# Side-chain replacements in an antibody against Ubiquitin-related modifier 1

The target is Ubiquitin-related modifier 1, a small ubiquitin-like protein. The site spans a largely hydrophobic patch of strands, a glycine-rich loop, neighbouring helices and loops, and the C-terminal tail.

Target sequence: MAAPVSLQVEFGGGAELLFDGVKKHQVTLPSQPEPWDIRNLLKWIKQNLLKERPELFMQGESVRPGILVLINDADWELMGELDYKLQDQDNVLFISTLHGG

Starting antibody Fv: VH: QVQLVQSGAEVKKPGASVKVSCKASGYTFTDHNINWVRQATGQGLEWMGWMLVWYGRAGYAQKFQGRVTMTRNTSISTAYMELSSLRSEDTAVYYCARMPKLGYDDSDDGLDVWGQGTTVTVSS VL: QSVLTQPPSVSAAPGQKVTISCSGSSSNIGEYGVYWYQQLPGTAPKLLIYSNSKRNSGIPDRFSGSKSGTSATLGITGLQTGDEADYYCGTEDTSGFPSPVFGGGTKLTVL

Co-folded model of the target and the binder:
Amino acid sequence: MAAPVSLQVEFGGGAELLFDGVKKHQVTLPSQPEPWDIRNLLKWIKQNLLKERPELFMQGESVRPGILVLINDADWELMGELDYKLQDQDNVLFISTLHGG
Amino acid sequence: QVQLVQSGAEVKKPGASVKVSCKASGYTFTDHNINWVRQATGQGLEWMGWMLVWYGRAGYAQKFQGRVTMTRNTSISTAYMELSSLRSEDTAVYYCARMPKLGYDDSDDGLDVWGQGTTVTVSS
Amino acid sequence: QSVLTQPPSVSAAPGQKVTISCSGSSSNIGEYGVYWYQQLPGTAPKLLIYSNSKRNSGIPDRFSGSKSGTSATLGITGLQTGDEADYYCGTEDTSGFPSPVFGGGTKLTVL
Repeated sequence: MAAPVSLQVEFGGGAELLFDGVKKHQVTLPSQPEPWDIRNLLKWIKQNLLKERPELFMQGESVRPGILVLINDADWELMGELDYKLQDQDNVLFISTLHGG
Repeated sequence: QVQLVQSGAEVKKPGASVKVSCKASGYTFTDHNINWVRQATGQGLEWMGWMLVWYGRAGYAQKFQGRVTMTRNTSISTAYMELSSLRSEDTAVYYCARMPKLGYDDSDDGLDVWGQGTTVTVSS
Repeated sequence: QSVLTQPPSVSAAPGQKVTISCSGSSSNIGEYGVYWYQQLPGTAPKLLIYSNSKRNSGIPDRFSGSKSGTSATLGITGLQTGDEADYYCGTEDTSGFPSPVFGGGTKLTVL
């Protein structure tokens, strides 16, 4: 069983519009059999926070191209991307850099 | 009235650096990202990078990676682009341009406001 | 080579109409909205059309845009000598680093 994780999830660059305009979300992820990684966080976000138009945020099991993912101010490409294992008190920031659709 | 006003023309020697400023007015500066685009004489538009104004982070076209730095000062609503190790091929007009806020309808795309341009001439 | 392909030039007489094409791919025009810029000689680009077909504020309805598949078209009717300019299409592209991309531009001459 993976332990519960408390973290901050932030949306910016206009991505917050998909979440009722709320930028910062304090999130408590419950205990589960699977590890809490970014892949599972994105599933949780889609199910619990995403209000509309999931295609503007998600592509497959990942973020749409042009959304930056920062983990504690570091680009997730340096941290293992979808496979990064969340730690308690992490800050995960999703920033949209593109428009349109 | 929404406006981007850029710094004046520059003449530089090869190997020098140039820093172009872009002052925004008529809107909340941190609500919009700024892009930098250049255009050599008789040539098309070339995207250089974007500045995420609220966050103070930049992303650069691969061609300019390592030579360009984009910054901003939110207290004076001003974005900056600095290009180093200048070559004659860098002679161009440099534009800042505003990106609309992200929207999930299709009315929020394009670069909707452009600065007047800053001519940079690199000659020996 | 531009990611978006435009004809280098088009021409027509005052009062006539022209179209300017913009050809891309599934990683850009196929997925993202197309915008068009007018650049008059010696001036900054001006946004004419966004979201494929919507006119920017103050743009007369003789300018129009459309998209089909991975191609887009700017139409200009009732040509005026003041329309003589360079026209660029643009969109977002995700084939590499996600970024704005522009066509190579089309010079419109009004004869």

Binder residues carry H: for the heavy chain or L: for the light chain and are numbered sequentially along each. Residues without a prefix, such as the histidine H99, belong to the target. All structures here are computer models, and every effect on binding is predicted from them rather than measured.

At the start, CDR-H2 lies against the strands, CDR-H3 reaches G14, E52 and H99, and the light chain meets R64, P65 and L98. This design is the current lead until a candidate beats it, and each candidate builds on the lead of the moment.

## D to P at position H:105

Q: What's D to P at position H:105 likely to do to binding?

A: Likely enhance it. The aspartate in CDR-H3 has no lasting contact with the target, and proline only grazes L56. Elsewhere, H:Y55 loses its hydrogen bond to E10, so the contacts do not explain the gain. Proline restricts the backbone and may favor a loop shape that suits the site. This candidate becomes the current lead.

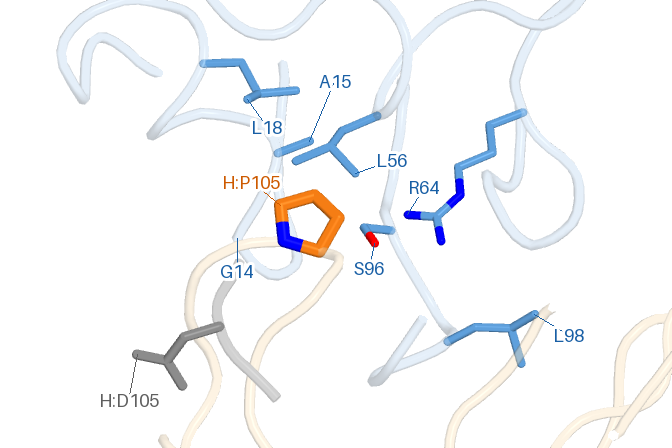
D to P at position H:105 near G14, L56 and L98, with the old binder overlaid on the new pose, the old side chain gray, the new one orange and target residues blue. Only one of the repeated predictions is pictured each time, with dashes for its possible hydrogen bonds; the text follows the consensus of the predictions, so the two can differ.

## K to L at position H:101 and D to P at position H:108

Q: Is K to L at position H:101, with D to P at position H:108, harmful or helpful?

A: Helpful, the prediction says. Both sit in CDR-H3. The lysine only brushes H99, whereas leucine rests against G13 and G14, whose lack of side chains lets it approach closely. Next door, H:L102 gains a backbone hydrogen bond with G13 and contact with A15. At H:108, aspartate skims H99 and G100, and proline skims just H99.

Farther off, H:Y55 regains its bond to E10, while H:R57 loses its bond to the D73 backbone. A closer fit to the glycine-rich loop is a plausible cause, but neither replacement can take sole credit. Both carry forward into the current lead.

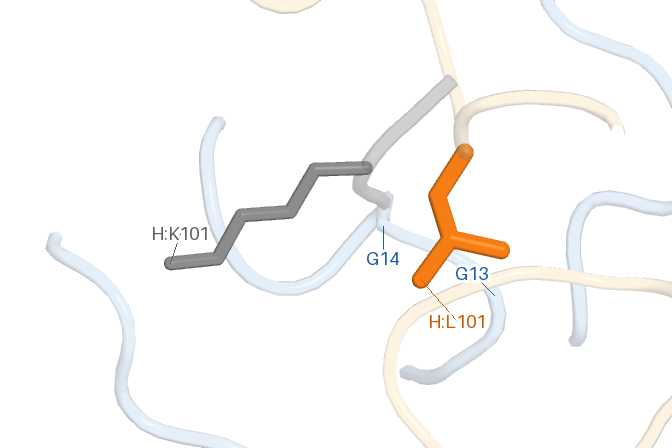
K to L at position H:101 beside G13 and G14, with the old binder overlaid on the new pose.

## Y to A at position H:55 and R to D at position H:57

Q: Now, Y to A at position H:55 with R to D at position H:57: good idea or bad idea for binding?

A: Bad idea; predicted binding drops sharply. In CDR-H2, the tyrosine covers G12, L93 and I95 and hydrogen-bonds to E10, while alanine hardly reaches I95. The arginine lies against L70, while aspartate brings a negative charge into glancing contact with hydrophobic L70 and I95. New packing by H:W54 and H:L102 does not compensate. Uncovering the strands probably explains the loss, and the current lead stays.

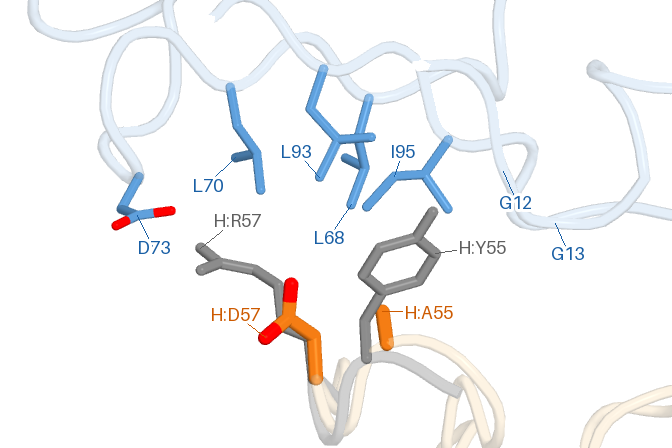
Y to A at position H:55 and R to D at position H:57, near G12, L70, L93 and I95.

## L to I at position H:101

Q: If we change L to I at position H:101, do we lose predicted affinity?

A: Yes, predicted affinity falls. Isoleucine keeps G13 but gives up G14. H:L102 loses its G13 backbone bond and its A15 contact, and H:Y55 loses its E10 bond. These side chains are isomers, so shape is the likely issue: branching next to the backbone may keep the loop from settling. Leucine stays.

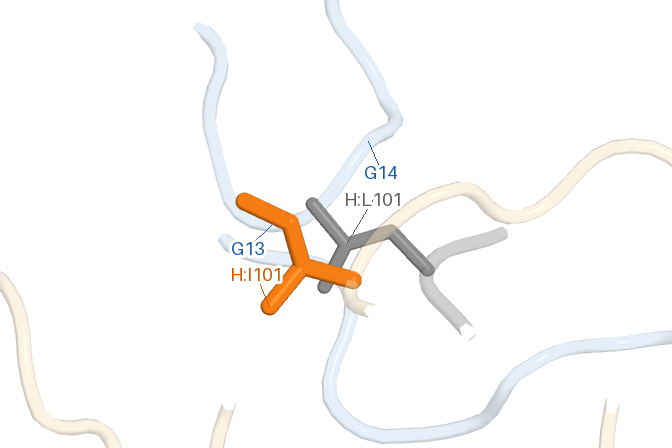
L to I at position H:101 beside G13 and G14.

## Y to S at position H:55

Q: What's Y to S at position H:55 likely to do to binding?

A: Likely diminish it greatly. The model cannot place this candidate reliably, so there are no new contacts to read. Serine keeps a hydroxyl but lacks the ring that covers G12, L93 and I95 and carries that hydroxyl out to E10. Since the first candidate improves even without the E10 bond, the ring's packing probably matters more. The current lead keeps tyrosine.

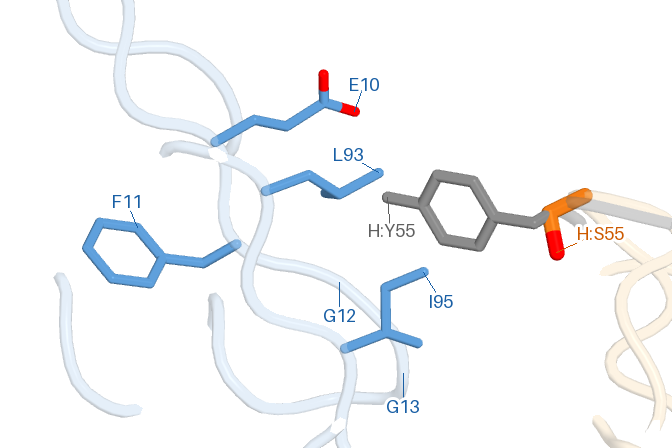
Y to S at position H:55, overlaid on the earlier pose near E10, G12, L93 and I95.

## D to T at position H:109

Q: Is D to T at position H:109 harmful or helpful?

A: Helpful, according to the model. This CDR-H3 aspartate already lies against H99 in the target's tail. Threonine keeps that contact and adds a hydrogen bond to the histidine. Its neutral hydroxyl can donate or accept such a bond, which may suit the ring better than a carboxylate does. H:T109 joins the current lead.

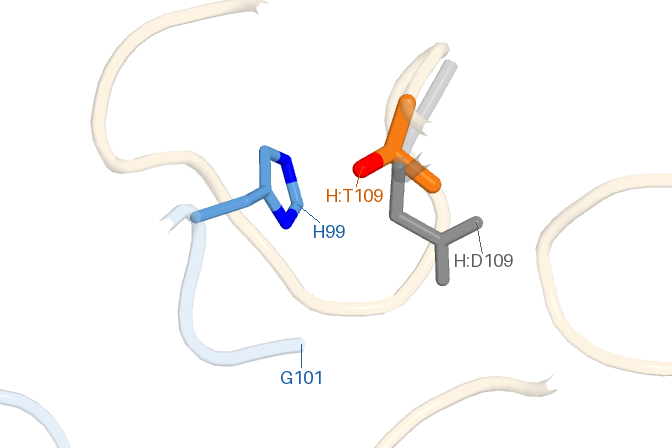
D to T at position H:109 beside H99 and G101.

## T to E at position H:109

Q: So, T to E at position H:109: good idea or bad idea for binding?

A: Bad idea; modelled binding drops. Glutamate still leans on H99 but makes no hydrogen bond to it, just like the original aspartate. A longer acidic side chain seems no substitute for a well-placed hydroxyl. Threonine stays.

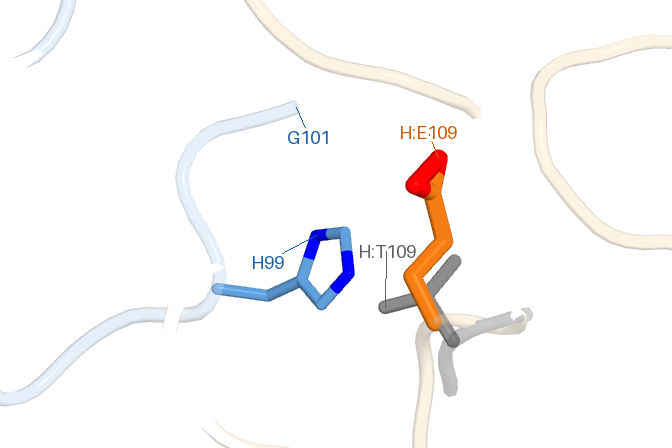
T to E at position H:109 beside H99 and G101.

## Y to R at position H:104 and S to T at position L:99

Q: If we change Y to R at position H:104 and S to T at position L:99, do we lose predicted affinity?

A: Yes, predicted affinity falls steeply. The CDR-H3 tyrosine nestles among L17, E52 and L56 and hydrogen-bonds to E52. Arginine retains only L17 and, despite its charge, forms no salt bridge with E52. H:L101 also lets go of G14, and H:G103 and H:S107 lose their bonds to H99.

In CDR-L3, serine and threonine alike only brush L98. That makes the tyrosine's removal the likelier cause, though the pairing leaves it unproven. Neither replacement is kept.

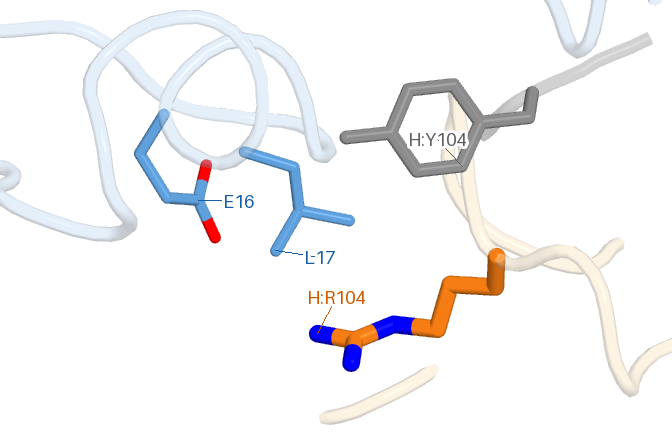
Y to R at position H:104 near E16 and L17, with the old binder overlaid on the new pose.

## E to F at position L:31 and S to L at position L:99

Q: What are E to F at position L:31 and S to L at position L:99 likely to do to binding?

A: Likely diminish it substantially. The CDR-L1 glutamate forms a salt bridge with R64, which phenylalanine trades for contact with P65. Leucine at L:99 loses the serine's faint touch on L98. Although L:F97 gains G66 and L68, H:S107 and H:T109 stop bonding to H99. The added hydrophobic contact seems not to repay the polar losses, whichever replacement is responsible. The current lead stands.

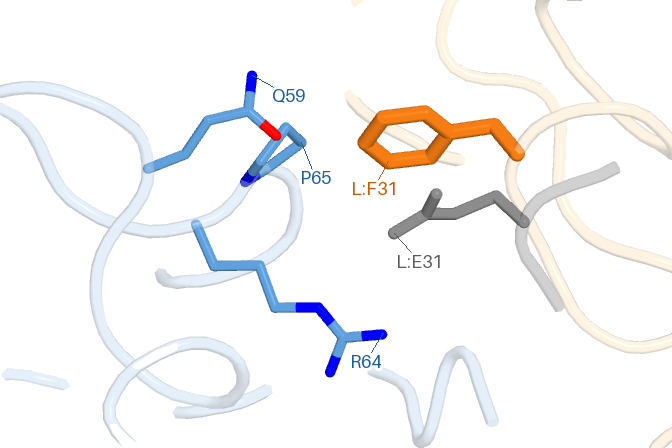
E to F at position L:31 near Q59, R64 and P65.

## T to V at position H:109

Q: Is T to V at position H:109 harmful or helpful?

A: Very harmful, by the prediction. Valine has nearly threonine's shape, with a methyl in place of the hydroxyl. It touches H99 and G101 but cannot make the side-chain hydrogen bond. The backbone bonds from H:G103 to H99 and from L:G33 to G101 vanish too, as does the salt bridge between L:E31 and R64. The hydroxyl may therefore help position the tail for its other partners. We keep threonine.

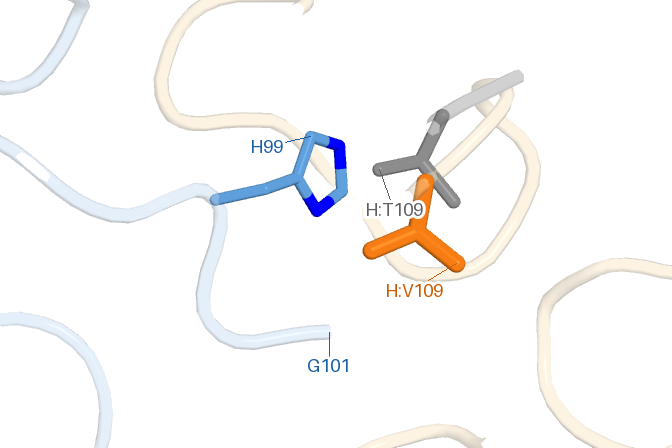
T to V at position H:109 beside H99 and G101.

## L to I at position H:102 and S to F at position L:99

Q: How about L to I at position H:102 with S to F at position L:99: good idea or bad idea for binding?

A: Bad idea; computed binding drops a long way. The leucine fits against G14, A15 and S96 while its backbone bonds to G13. Isoleucine merely skims G13, G14, L17 and H99, and phenylalanine at L:99 loses the light touch on L98. The binder shifts on the target, and H:G103 and H:S107 lose their H99 bonds. Either the altered branching or the bulky ring could drive this, and both are set aside.

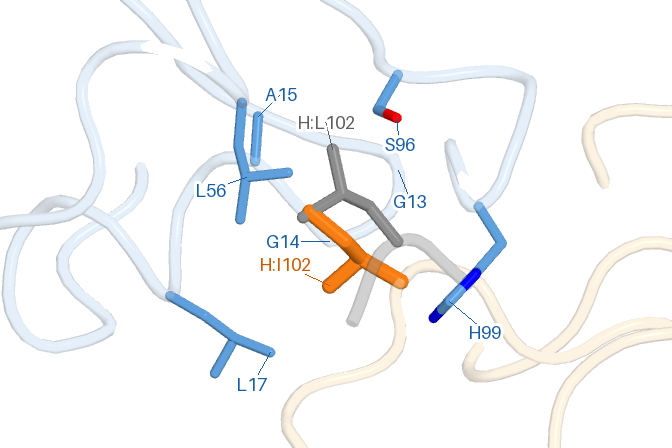
L to I at position H:102 near G13, G14, A15, S96 and H99.

## R to I at position H:57

Q: If we change R to I at position H:57, do we lose predicted affinity?

A: No, predicted affinity is about the same. Arginine rests on L70, and isoleucine on nearby L68 instead, so nonpolar contact appears to serve without the positive charge. Together with the serine result at H:55, this points to the missing tyrosine in the earlier CDR-H2 pair, though aspartate may also hurt. With no gain, the current lead keeps arginine.

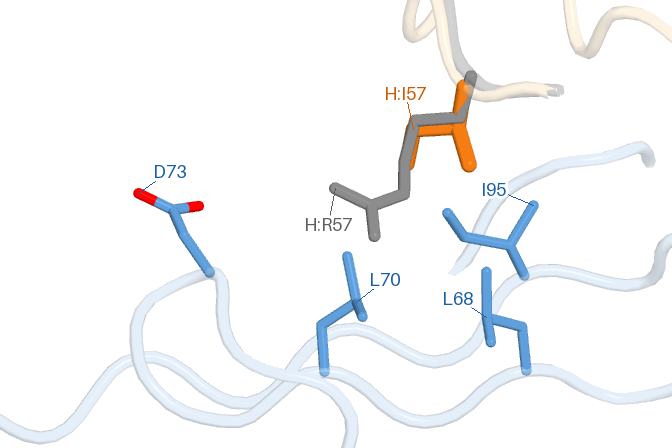
R to I at position H:57 near L68, L70, D73 and I95.

## N to E at position H:33 and Y to W at position H:104

Q: What are N to E at position H:33 and Y to W at position H:104 likely to do to binding?

A: Likely diminish it severely. No dependable arrangement of the complex emerges, so contacts cannot tell us why. Tryptophan may be too broad for the tyrosine's place by L17 and L56, and it lacks the hydroxyl that bonds to E52. The CDR-H1 asparagine has no regular target contact, but a new charge there could disturb neighbouring loops. The current lead is unchanged.

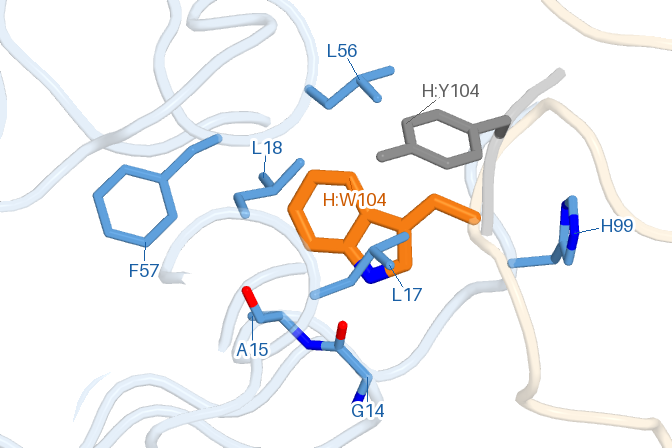
Y to W at position H:104, overlaid on the earlier pose near L17, L18, L56 and F57.

## P to A at position H:105

Q: Is P to A at position H:105 harmful or helpful?

A: Harmful, the model suggests. In the current lead, proline only grazes R53 and G101, and alanine makes no lasting contact. Yet H:G103, H:S107 and H:T109 all lose their hydrogen bonds to H99. Proline's advantage over both aspartate and alanine fits the idea that it shapes the loop for its neighbours. It stays.

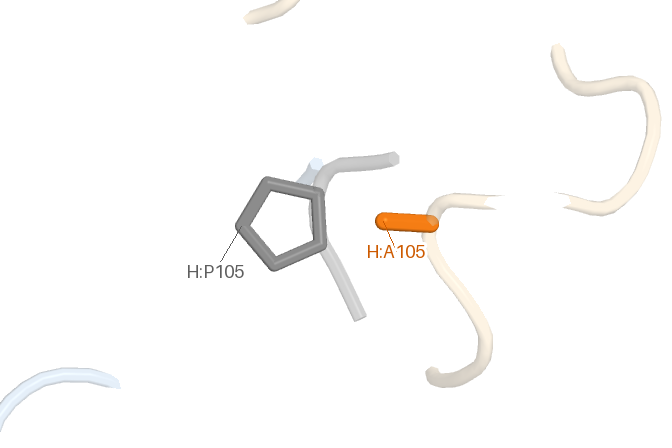
P to A at position H:105, with the old binder overlaid on the new pose and no target residue near enough to draw.

## G to T at position H:103 and Y to D at position L:32

Q: Take G to T at position H:103 with Y to D at position L:32: good idea or bad idea for binding?

A: Bad idea; expected binding drops heavily. In the current lead, the CDR-H3 glycine bonds backbone to backbone with H99, and the CDR-L1 tyrosine lies against G100. The candidate cannot be positioned with confidence, leaving the cause open. Threonine may crowd the loop, while aspartate removes an aromatic surface beside the tail. Neither carries forward.

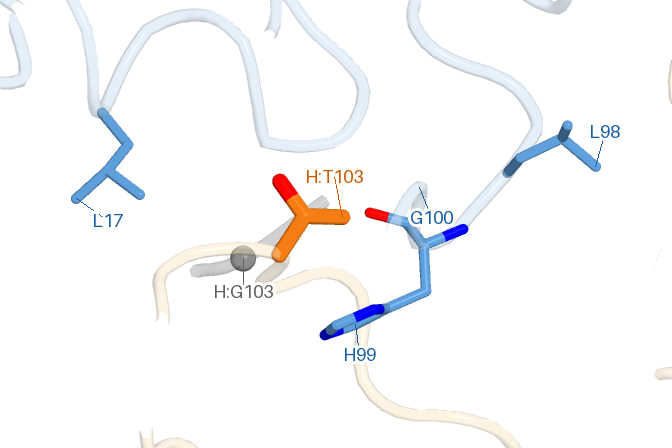
G to T at position H:103, overlaid on the earlier pose near L17, L98, H99 and G100.

## What this target wants from a binder

The best design in the series combines K to L at position H:101, D to P at positions H:105 and H:108, and D to T at position H:109. It is predicted to bind far better than the start, with a confidently modelled interface.

Final Fv: VH: QVQLVQSGAEVKKPGASVKVSCKASGYTFTDHNINWVRQATGQGLEWMGWMLVWYGRAGYAQKFQGRVTMTRNTSISTAYMELSSLRSEDTAVYYCARMPLLGYPDSPTGLDVWGQGTTVTVSS VL: QSVLTQPPSVSAAPGQKVTISCSGSSSNIGEYGVYWYQQLPGTAPKLLIYSNSKRNSGIPDRFSGSKSGTSATLGITGLQTGDEADYYCGTEDTSGFPSPVFGGGTKLTVL

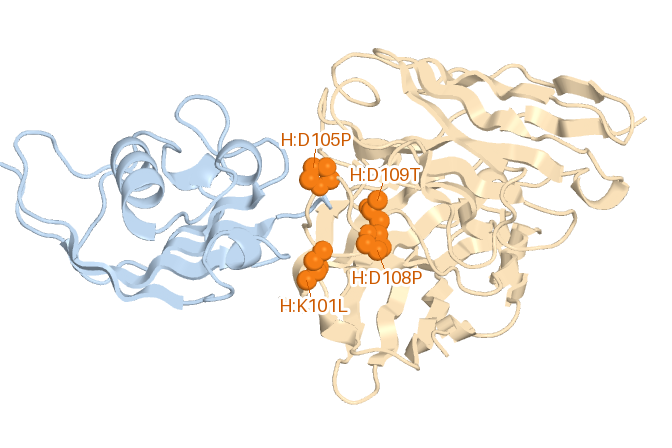
The whole final complex, with the target pale blue, the binder pale orange and side chains that differ from the start as orange spheres.

The predictions favor tyrosine at H:55 to cover the strands, leucine at H:101 against the glycine-rich loop, and threonine at H:109 to hydrogen-bond with H99. They also favor proline at H:105, probably for loop shape. H:57 accepts either arginine or isoleucine.

Paired replacements give less direct support for leucine at H:102, glycine at H:103, tyrosine at H:104 and L:32, and a glutamate at L:31 facing R64. Proline at H:108 belongs to the best design, but its own contribution is unknown.

The predictions argue against shrinking H:55, moving the branch at H:101, or exchanging the hydroxyl at H:109 for a methyl or an acid. Larger residues at L:99 appear only in poorly performing pairs and merit caution. Above all, the models favor a CDR-H3 that fits the glycine-rich loop closely while keeping its hydrogen bonds to H99.